The starting design was a minibinder of 93 residues arranged in three helices, and it had no well-defined position on its target, probable prefoldin subunit 3 from Schizosaccharomyces pombe.

The target sequence was: MSSSNPRGIPPAQFFEFKELSMEEAQGHLEKFQEAIAKYKFMETSVVRRVASLDDKIPDIRKTLQSVQFLKERQGDSFTVTYELNDTLNAKAEVEAKDNVYLWLGANVMLEYTVEEAEALLTQKLNSAEETLKACKEDLEFLRAQVTTMEVNTARVYNYTVLLRKKTKM

The starting sequence of the binder was: GPAEEAELAELILNQKFDLAIINILLGGLEDQVEDQGNNEAAARAAAELRKLLKRVRAEVAKDPPPEEVPIYERRIRELQAGIAELEELIAAN

Co-folded model of the target and the binder:
């Protein structure tokens, strides 16, 4: 049950008690809701990251495949159909040179040899896939912590109901 | 005593939550490929860290026990550093 998370997410602990005052019980309920809010905030952020990686990985893979194709065809020329928009295409003659230009984001395009581009894209693909795996593990972990805190909340809340019945009698 | 130890443990736990939140937010933004979407997410994340910073500063204003002061000061430094990193990501995009 208690396991460490490599990103430092604190594990939730099941809360054990025998007797609590109403004030103590209400204080614990507030702390549980604060923790649940923090776990759910992190969960939402991780879900967004998973979605981003799921969109990114196929693009990296396609780019890598294109670089590998060019590596095999160095010195050759061939014709491709180039899409200008959804309804307009143009023919282009492509010479498979030793170098490619990669867009790195932030309006930066750099020249690489096809071998350097292949190595870079392979590294980026492996890193993205490892990060996706880690994010999915974090998501499962966060959901388990929310469940633990929801159990804690239900048990303490039910106890406050019993306290109110005792006080009214 | 046990009550003071429980308060210190809770403060340390809150510091661990702060660091985990910062790590997750920075990791998510570093992996994104859409420049304009990154700025909105970074701004939201910075706003959440500013809320936490305000709460920590409010606790320091209550003159906490001397043994708690270094933990609060570390929380403040880490939150400020996280906000600065998020704002730097916004400026770079």
């Amino acid at each position: 049950m208690s396991s460490s998370n490599p990103r430092g997410i604190p594990p939730a602990q099941f809360f054990e008690f025998k007797e609590l005052s109403m004030e103590e019980a209400q204080g614990h309920l507030e702390k549980f809701q604060e923790a649940i809010a923090k776990y759910k905030f992190m969960e939402t952020s991780v879900v967004r990251r998973v979605a981003s990686l799921d969109d990114k990985i196929p693009d990296i893979r396609k780019t890598l495949q294109s670089v590998q194709f060019l590596k095999e065809r160095q010195g050759d020329s061939f014709t491709v159909t180039y899409e200008l928009n959804d309804t307009l295409n143009a023919k282009a003659e492509v010479e498979a040179k030793d170098n490619v230009y990669l867009w790195l984001g932030a309006n930066v395009m750099l020249e690489y040899t096809v071998e350097e581009a292949e190595a870079l894209l392979t590294q980026k693909l492996n890193s993205a896939e490892e990060t996706l795996k880690a994010c999915k593990e974090d998501l499962e972990f966060l959901r388990a912590q929310v469940t633990t805190m929801e159990v804690n909340t239900a048990r303490v809340y039910n106890y406050t109901v019993l306290l109110r019945k005792k006080t009214k009698m | 005593g046990p009550a003071e130890e429980a308060e210190l443990a809770e403060l340390i736990l809150n510091q661990k939550f702060d660091l985990a939140i910062i790590n997750i937010l920075l990791g998510g933004l570093e992996d994104q490929v859409e420049d304009q979407g990154n700025n909105e997410a970074a701004a939201r994340a910075a706003a959440e860290l500013r809320k936490l910073l305000k709460r920590v500063r409010a606790e320091v204003a209550k003159d906490p026990p001397p043994e708690e002061v270094p933990i609060y000061e570390r929380r403040i430094r880490e939150l400020q550093a996280g906000i600065a990193e998020l704002e730097e990501l916004i400026a770079a995009n």

All structures and outcomes described here were computed, and statements about binding reflect the quality of a predicted interface, without experimental support. Each trial made a substitution in the template, meaning the best design up to that point, and was judged against it.

The first trial made E48→R in the second helix of the binder. With the starting design unsettled on the target, no partner could be assigned to the glutamate. The variant ranked about the same as the template and was not kept. Its placement was also uncertain, so reversing this charge was not enough to define an interface.

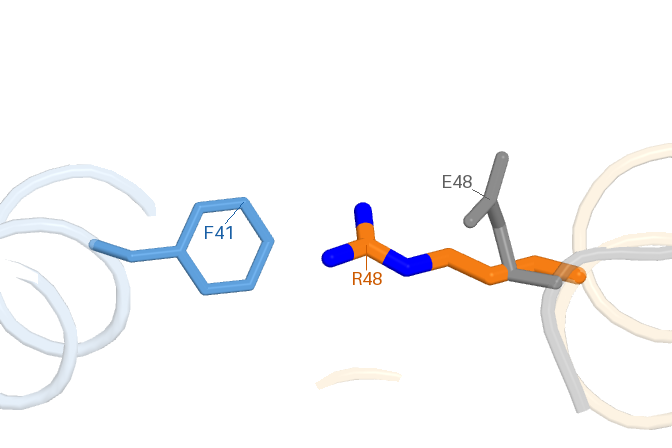
The E48→R site is shown with target F41 and the old binder superposed on the new pose, with the old side chain in gray, the new in orange and target residues in blue. Only one of the repeated predictions is pictured each time, with dashes for its possible hydrogen bonds; a bond that most other predictions lack is treated as absent in the text.

D35→A removed a carboxylate from the end of the first helix, where the aspartate likewise had no assignable contacts. Computed binding went down, and D35 was retained. The alanine variant found no reliable position either, which left the loss without a structural explanation.

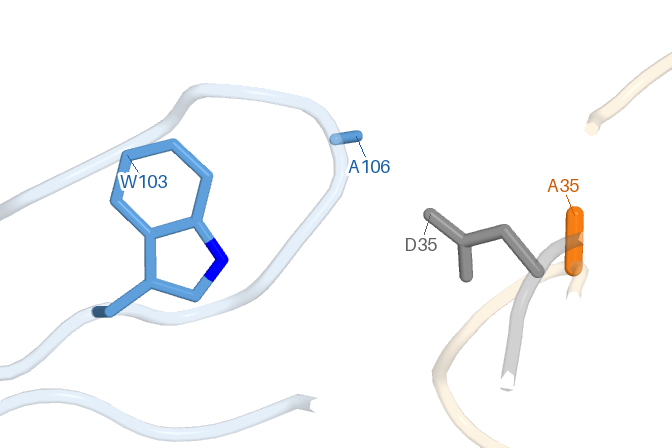
D35→A is shown with target W103 and A106.

In the next trial, I21→Y exchanged a branched aliphatic residue of the first helix, its partners unknown, for a larger aromatic one. The substitution was predicted to be harmless, but it offered no gain and was set aside. The added ring and hydroxyl did not settle the binder on the target.

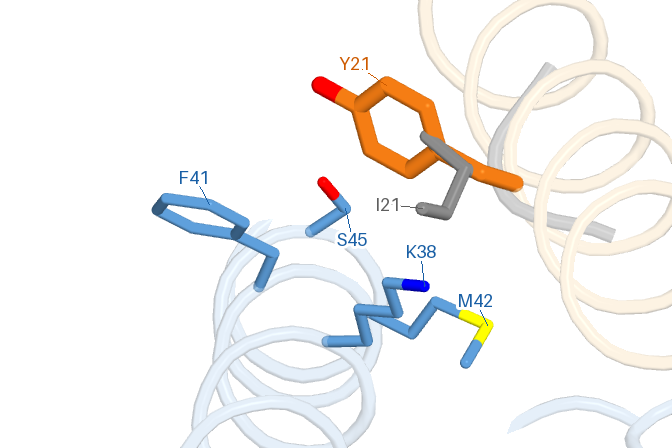
I21→Y is shown among target K38, F41, M42 and S45.

N14→Y placed a tyrosine earlier in the same helix, replacing a small polar residue with no established contacts. The predicted effect was probably negative, and the template stayed as it was. Because the binding mode remained unresolved, the apparent loss could not be traced to any particular interaction.

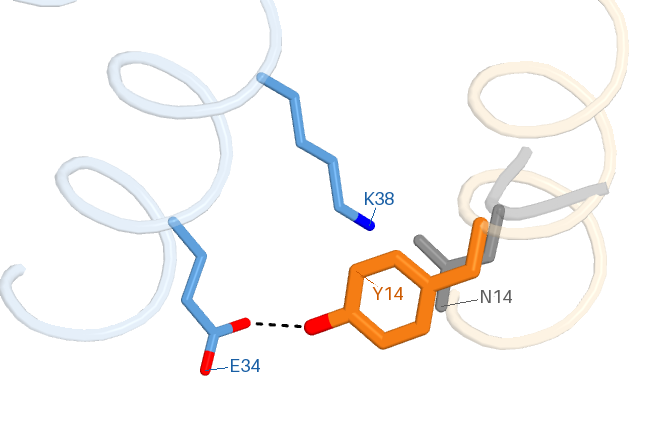
N14→Y is shown beside target E34 and K38.

At the neighbouring position, L13→V shortened a hydrophobic side chain whose surroundings on the target were also undefined. Computed binding was essentially unchanged, and leucine was kept. The valine variant had no dependable placement, so the trial said little about the size preferred there in a formed interface.

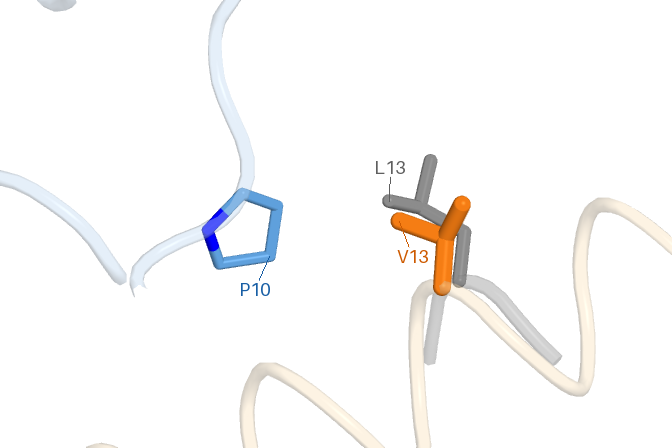
L13→V is shown next to target P10.

A81→R introduced a long, positively charged side chain into the third helix, in place of an alanine with no known partner. The variant ranked level with the template and was not adopted. The extra charge left the orientation of the binder as uncertain as before.

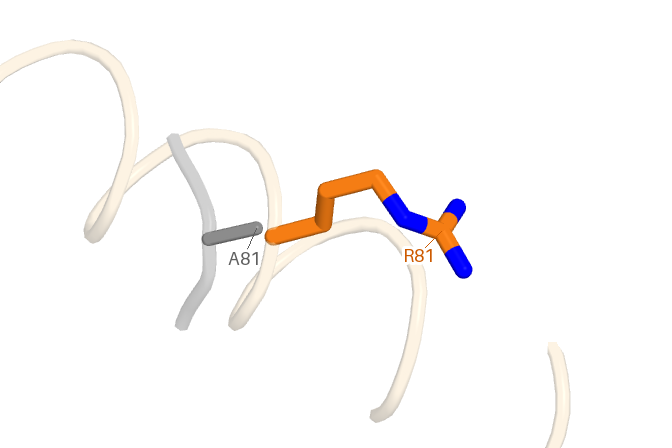
A81→R is shown with no target residue near enough to be drawn.

N23→D turned an amide of the first helix, again without assigned contacts, into a carboxylate of nearly the same shape. The predicted effect was neutral, and asparagine remained. No trustworthy arrangement of the two chains emerged with the added negative charge.

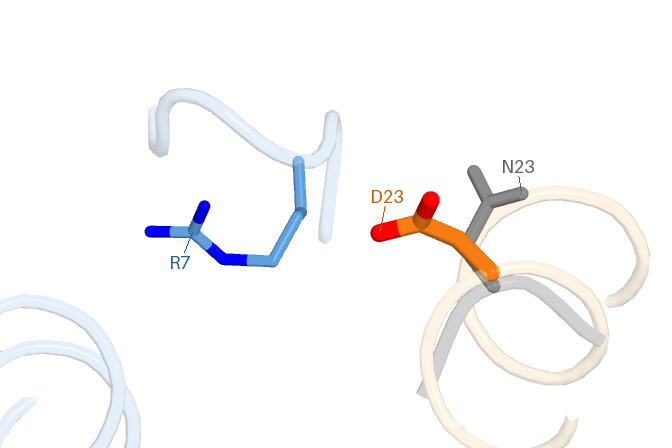
N23→D is shown alongside target R7.

I24→L moved the branch point of a hydrophobic side chain while preserving its size. The partners of the isoleucine were undetermined in the template. Computed binding hardly moved, and the starting design was retained. The complex stayed poorly defined with leucine, unsurprisingly for so conservative an exchange.

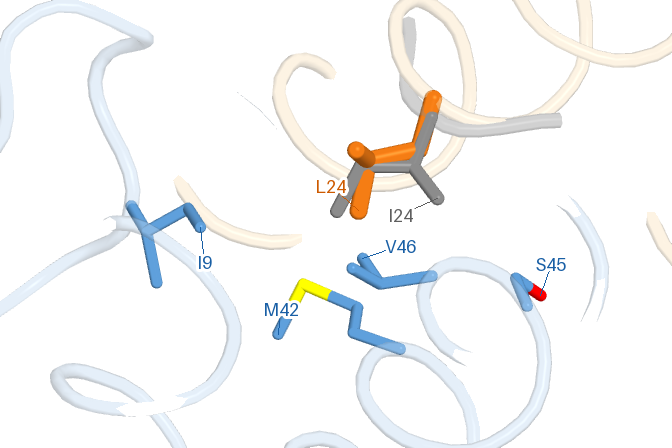
I24→L is shown among target I9, M42, S45 and V46.

Q32→T replaced a long, flexible polar residue late in the first helix, for which no contact could be named, with a short branched one. The variant outperformed the starting design in silico and became the template. The binder now took up a defined position, with T32 resting against target K56. The compact threonine may have fitted beside the aliphatic stem of that lysine more easily than glutamine, although the lack of a reliable earlier structure made this a tentative inference.

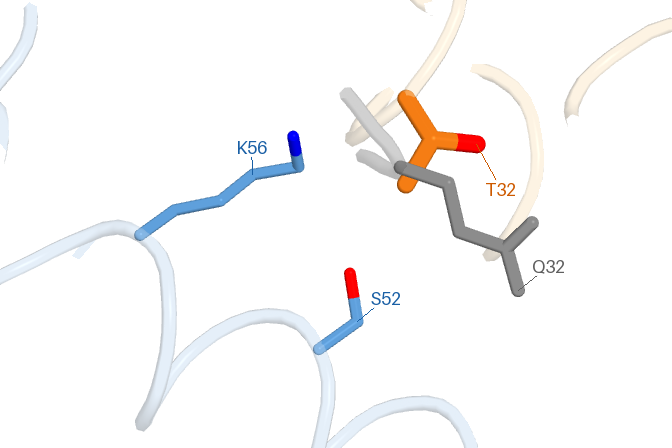
Q32→T is shown with target S52 and K56.

On the template carrying T32, E48→F replaced a glutamate that lay against target F41. The variant ranked about the same and was not carried forward. F48 also leaned on F41, while binder V33 gained contacts with target L104 and G105, and binder D35 formed a hydrogen bond to target N107. Neither the aromatic pairing nor these additions brought a net benefit, a reminder that more contacts need not mean a better predicted interface.

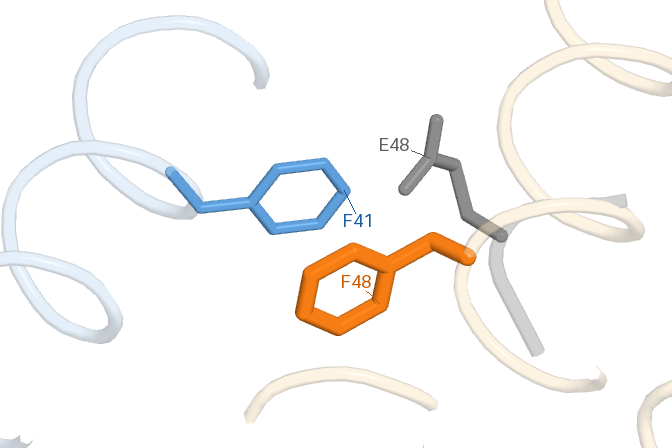
E48→F is shown beside target F41.

E48→R was then tried again, this time with the glutamate starting in contact with target F41. The substitution was predicted to be harmful and was discarded. The binder lost its defined position, possibly because arginine added positive charge near a target helix already rich in lysine and arginine. The same substitution had been neutral in the starting design, presumably because there had been no settled interface to disrupt.

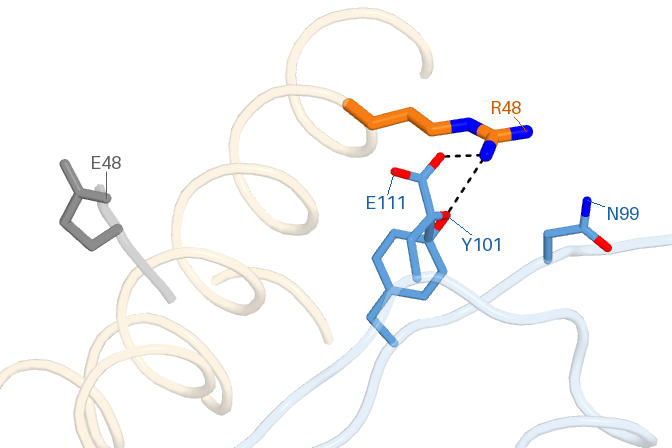
E48→R is shown with target N99, Y101 and E111, the old binder being superposed on the new pose.

A20→Y greatly enlarged a residue of the first helix whose methyl group touched target I9. The variant ranked worse, so alanine stayed. With tyrosine, the binder could no longer be placed reliably. A plausible reading was that alanine let the helix approach the target's N-terminal loop closely, in a space too tight for an aromatic ring.

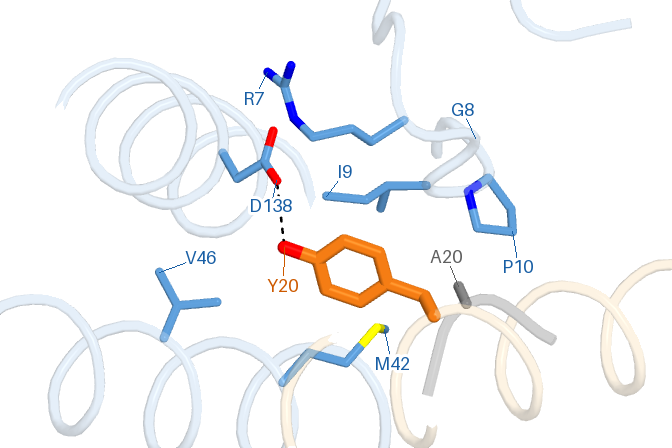
A20→Y is shown with target R7, G8, I9, P10, M42, V46 and D138.

D35→E lengthened by one methylene an aspartate that had no persistent contact with the target in this template. Computed binding went down, and the substitution was dropped. The placement became uncertain even though the charge was preserved. Since alanine had also been unfavorable, the particular geometry of aspartate at this helix end may have mattered, but the template's contacts did not explain the result.

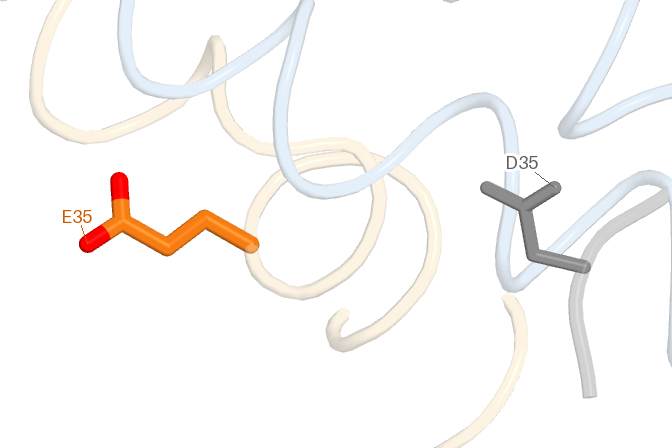
D35→E is shown with the old binder superposed on the new pose and no target residue within drawing range.

E34→W altered a binder glutamate that lay against target L104 and G105 and formed a salt bridge with target K124. The variant underperformed in silico and was not retained. It had no well-defined binding mode. Tryptophan could not replace the ion pair, and its bulk may have been hard to accommodate against the target strand, despite the hydrophobic leucine there.

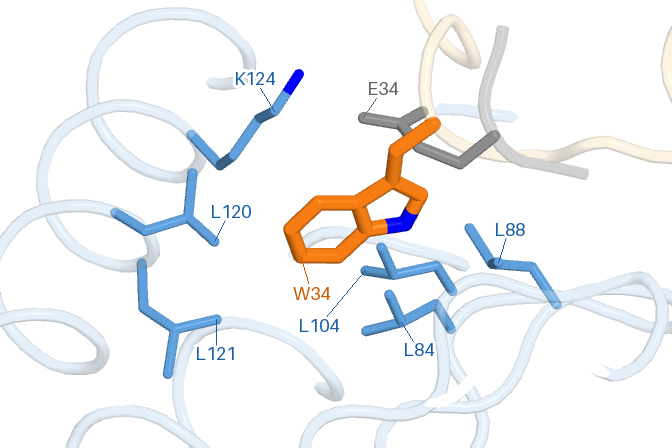
E34→W is shown with target L84, L88, L104, L120, L121 and K124, after superposition of the old binder on the new pose.

D31→E extended an aspartate that formed a salt bridge with target R49 and touched target L53. The predicted effect was negative, and D31 was kept. The glutamate variant lacked a settled position on the target. As the charge was the same, the likely difficulty was reach or flexibility, with the shorter side chain better suited to holding its carboxylate against the arginine.

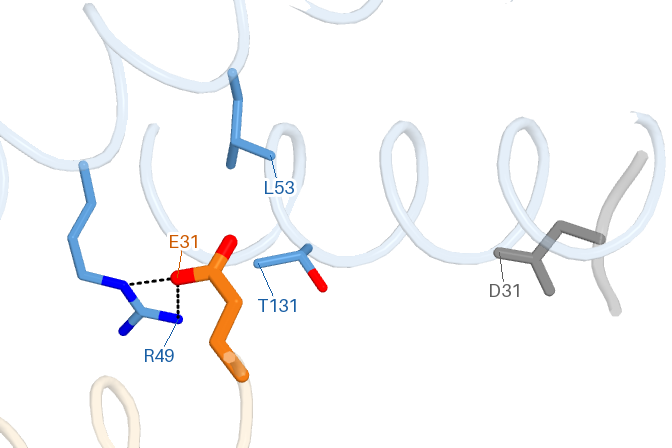
D31→E is shown with target R49, L53 and T131, the old binder being overlaid on the new pose.

E73→Q neutralized a glutamate in the third helix that made no lasting contact with the target. The variant ranked better and became the template, now carrying Q32→T + E73→Q. The glutamine had no regular partner on the target either, and the only change at the interface was that binder L25 lost its contact with target F41. The contacts did not account for the gain, which may have arisen from altered electrostatics within the binder.

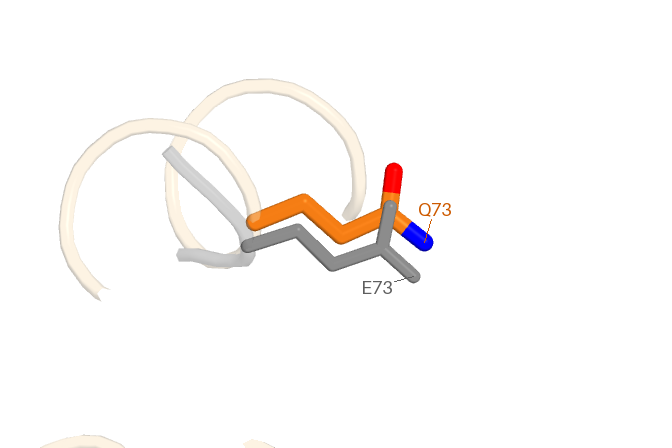
E73→Q is shown with no target residue close enough to appear.

R55→M replaced an arginine of the second helix, which did not consistently touch the target, with an uncharged, hydrophobic residue. Computed binding went down, and arginine was retained. Methionine also stayed clear of the target, but contacts shifted along the first helix. Binder N23 and I24 came against target R7, with N23 hydrogen bonding to its backbone. Meanwhile binder E34 lost its contact with target L104 and its salt bridge to K124, and binder D35 lost a salt bridge to target K56. The forfeited ion pairs may have outweighed the gains near R7.

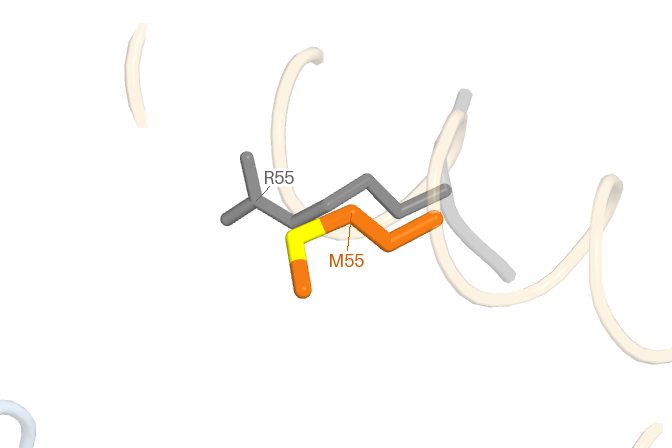
R55→M is shown without target residues, none being near enough to draw.

L49→I exchanged a leucine of the second helix, which had no stable target contact, for its β-branched isomer. The variant ranked far better and became the template. I49 did not itself engage the target, but binder L25 regained its contact with target F41, and binder R57 came to lie against target R7. Binder E10 ceased to pack against target K31 and was no longer close to the like charge of target E34, while binder E34 lost its contact with target L104. The effect was probably indirect: altered packing among the binder's helices may have presented the binding face more favorably and eased a charge repulsion.

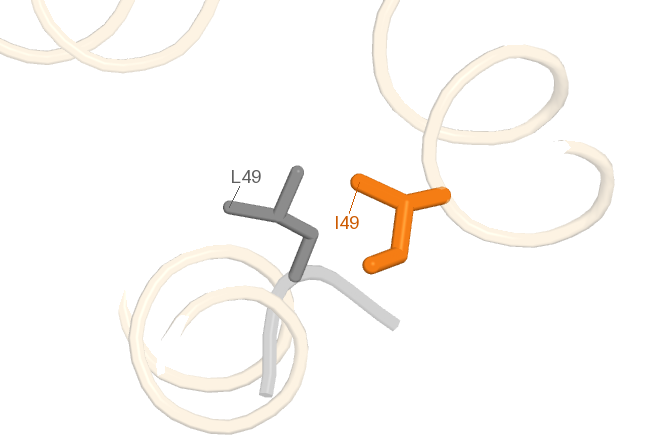
L49→I is shown with the old binder overlaid on the new pose and no target residue near enough to include.

The best design overall carried Q32→T + E73→Q + L49→I. It ranked far better than the starting design, and its interface was predicted with confidence.

Its sequence was: GPAEEAELAELILNQKFDLAIINILLGGLEDTVEDQGNNEAAARAAAEIRKLLKRVRAEVAKDPPPEEVPIYQRRIRELQAGIAELEELIAAN

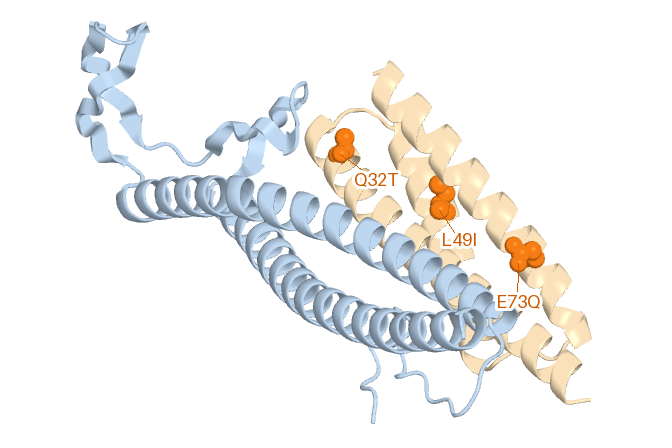
The whole final complex is shown with the target in pale blue, the binder in pale orange and the side chains that differ from the start as orange spheres.

Taken together, the predictions favored a binder that presented one long helix with a hydrophobic middle and acidic flanks. In the middle, binder F17 lay against target P10, K38, Y39 and M42, while binder I21, I24 and L25 between them covered target K38, F41, M42 and V46. Binder L13 and the small A20 met P10 and I9, respectively, in the target's N-terminal loop, and R57 of the binder's second helix packed against target R7 and hydrogen bonded to its backbone.

On the flanks, the target's basic residues were matched by carboxylates, with binder E10, D31, E34 and D35 forming salt bridges to target K31, R49, K124 and K56, respectively. The backbone of binder G27 also hydrogen bonded to target R49, that of D35 bonded to the backbone of target A106, and binder N38 rested on target N107. The predictions preferred aspartate to glutamate at binder positions 31 and 35. They disfavored tyrosine at 20, tryptophan at 34, alanine at 35, methionine at 55 and, once an interface had formed, arginine at 48. They favored T32, Q73 and especially I49, although none of these was among the final contacts, which suggested that the residues supporting the binding face deserved as much attention as the face itself.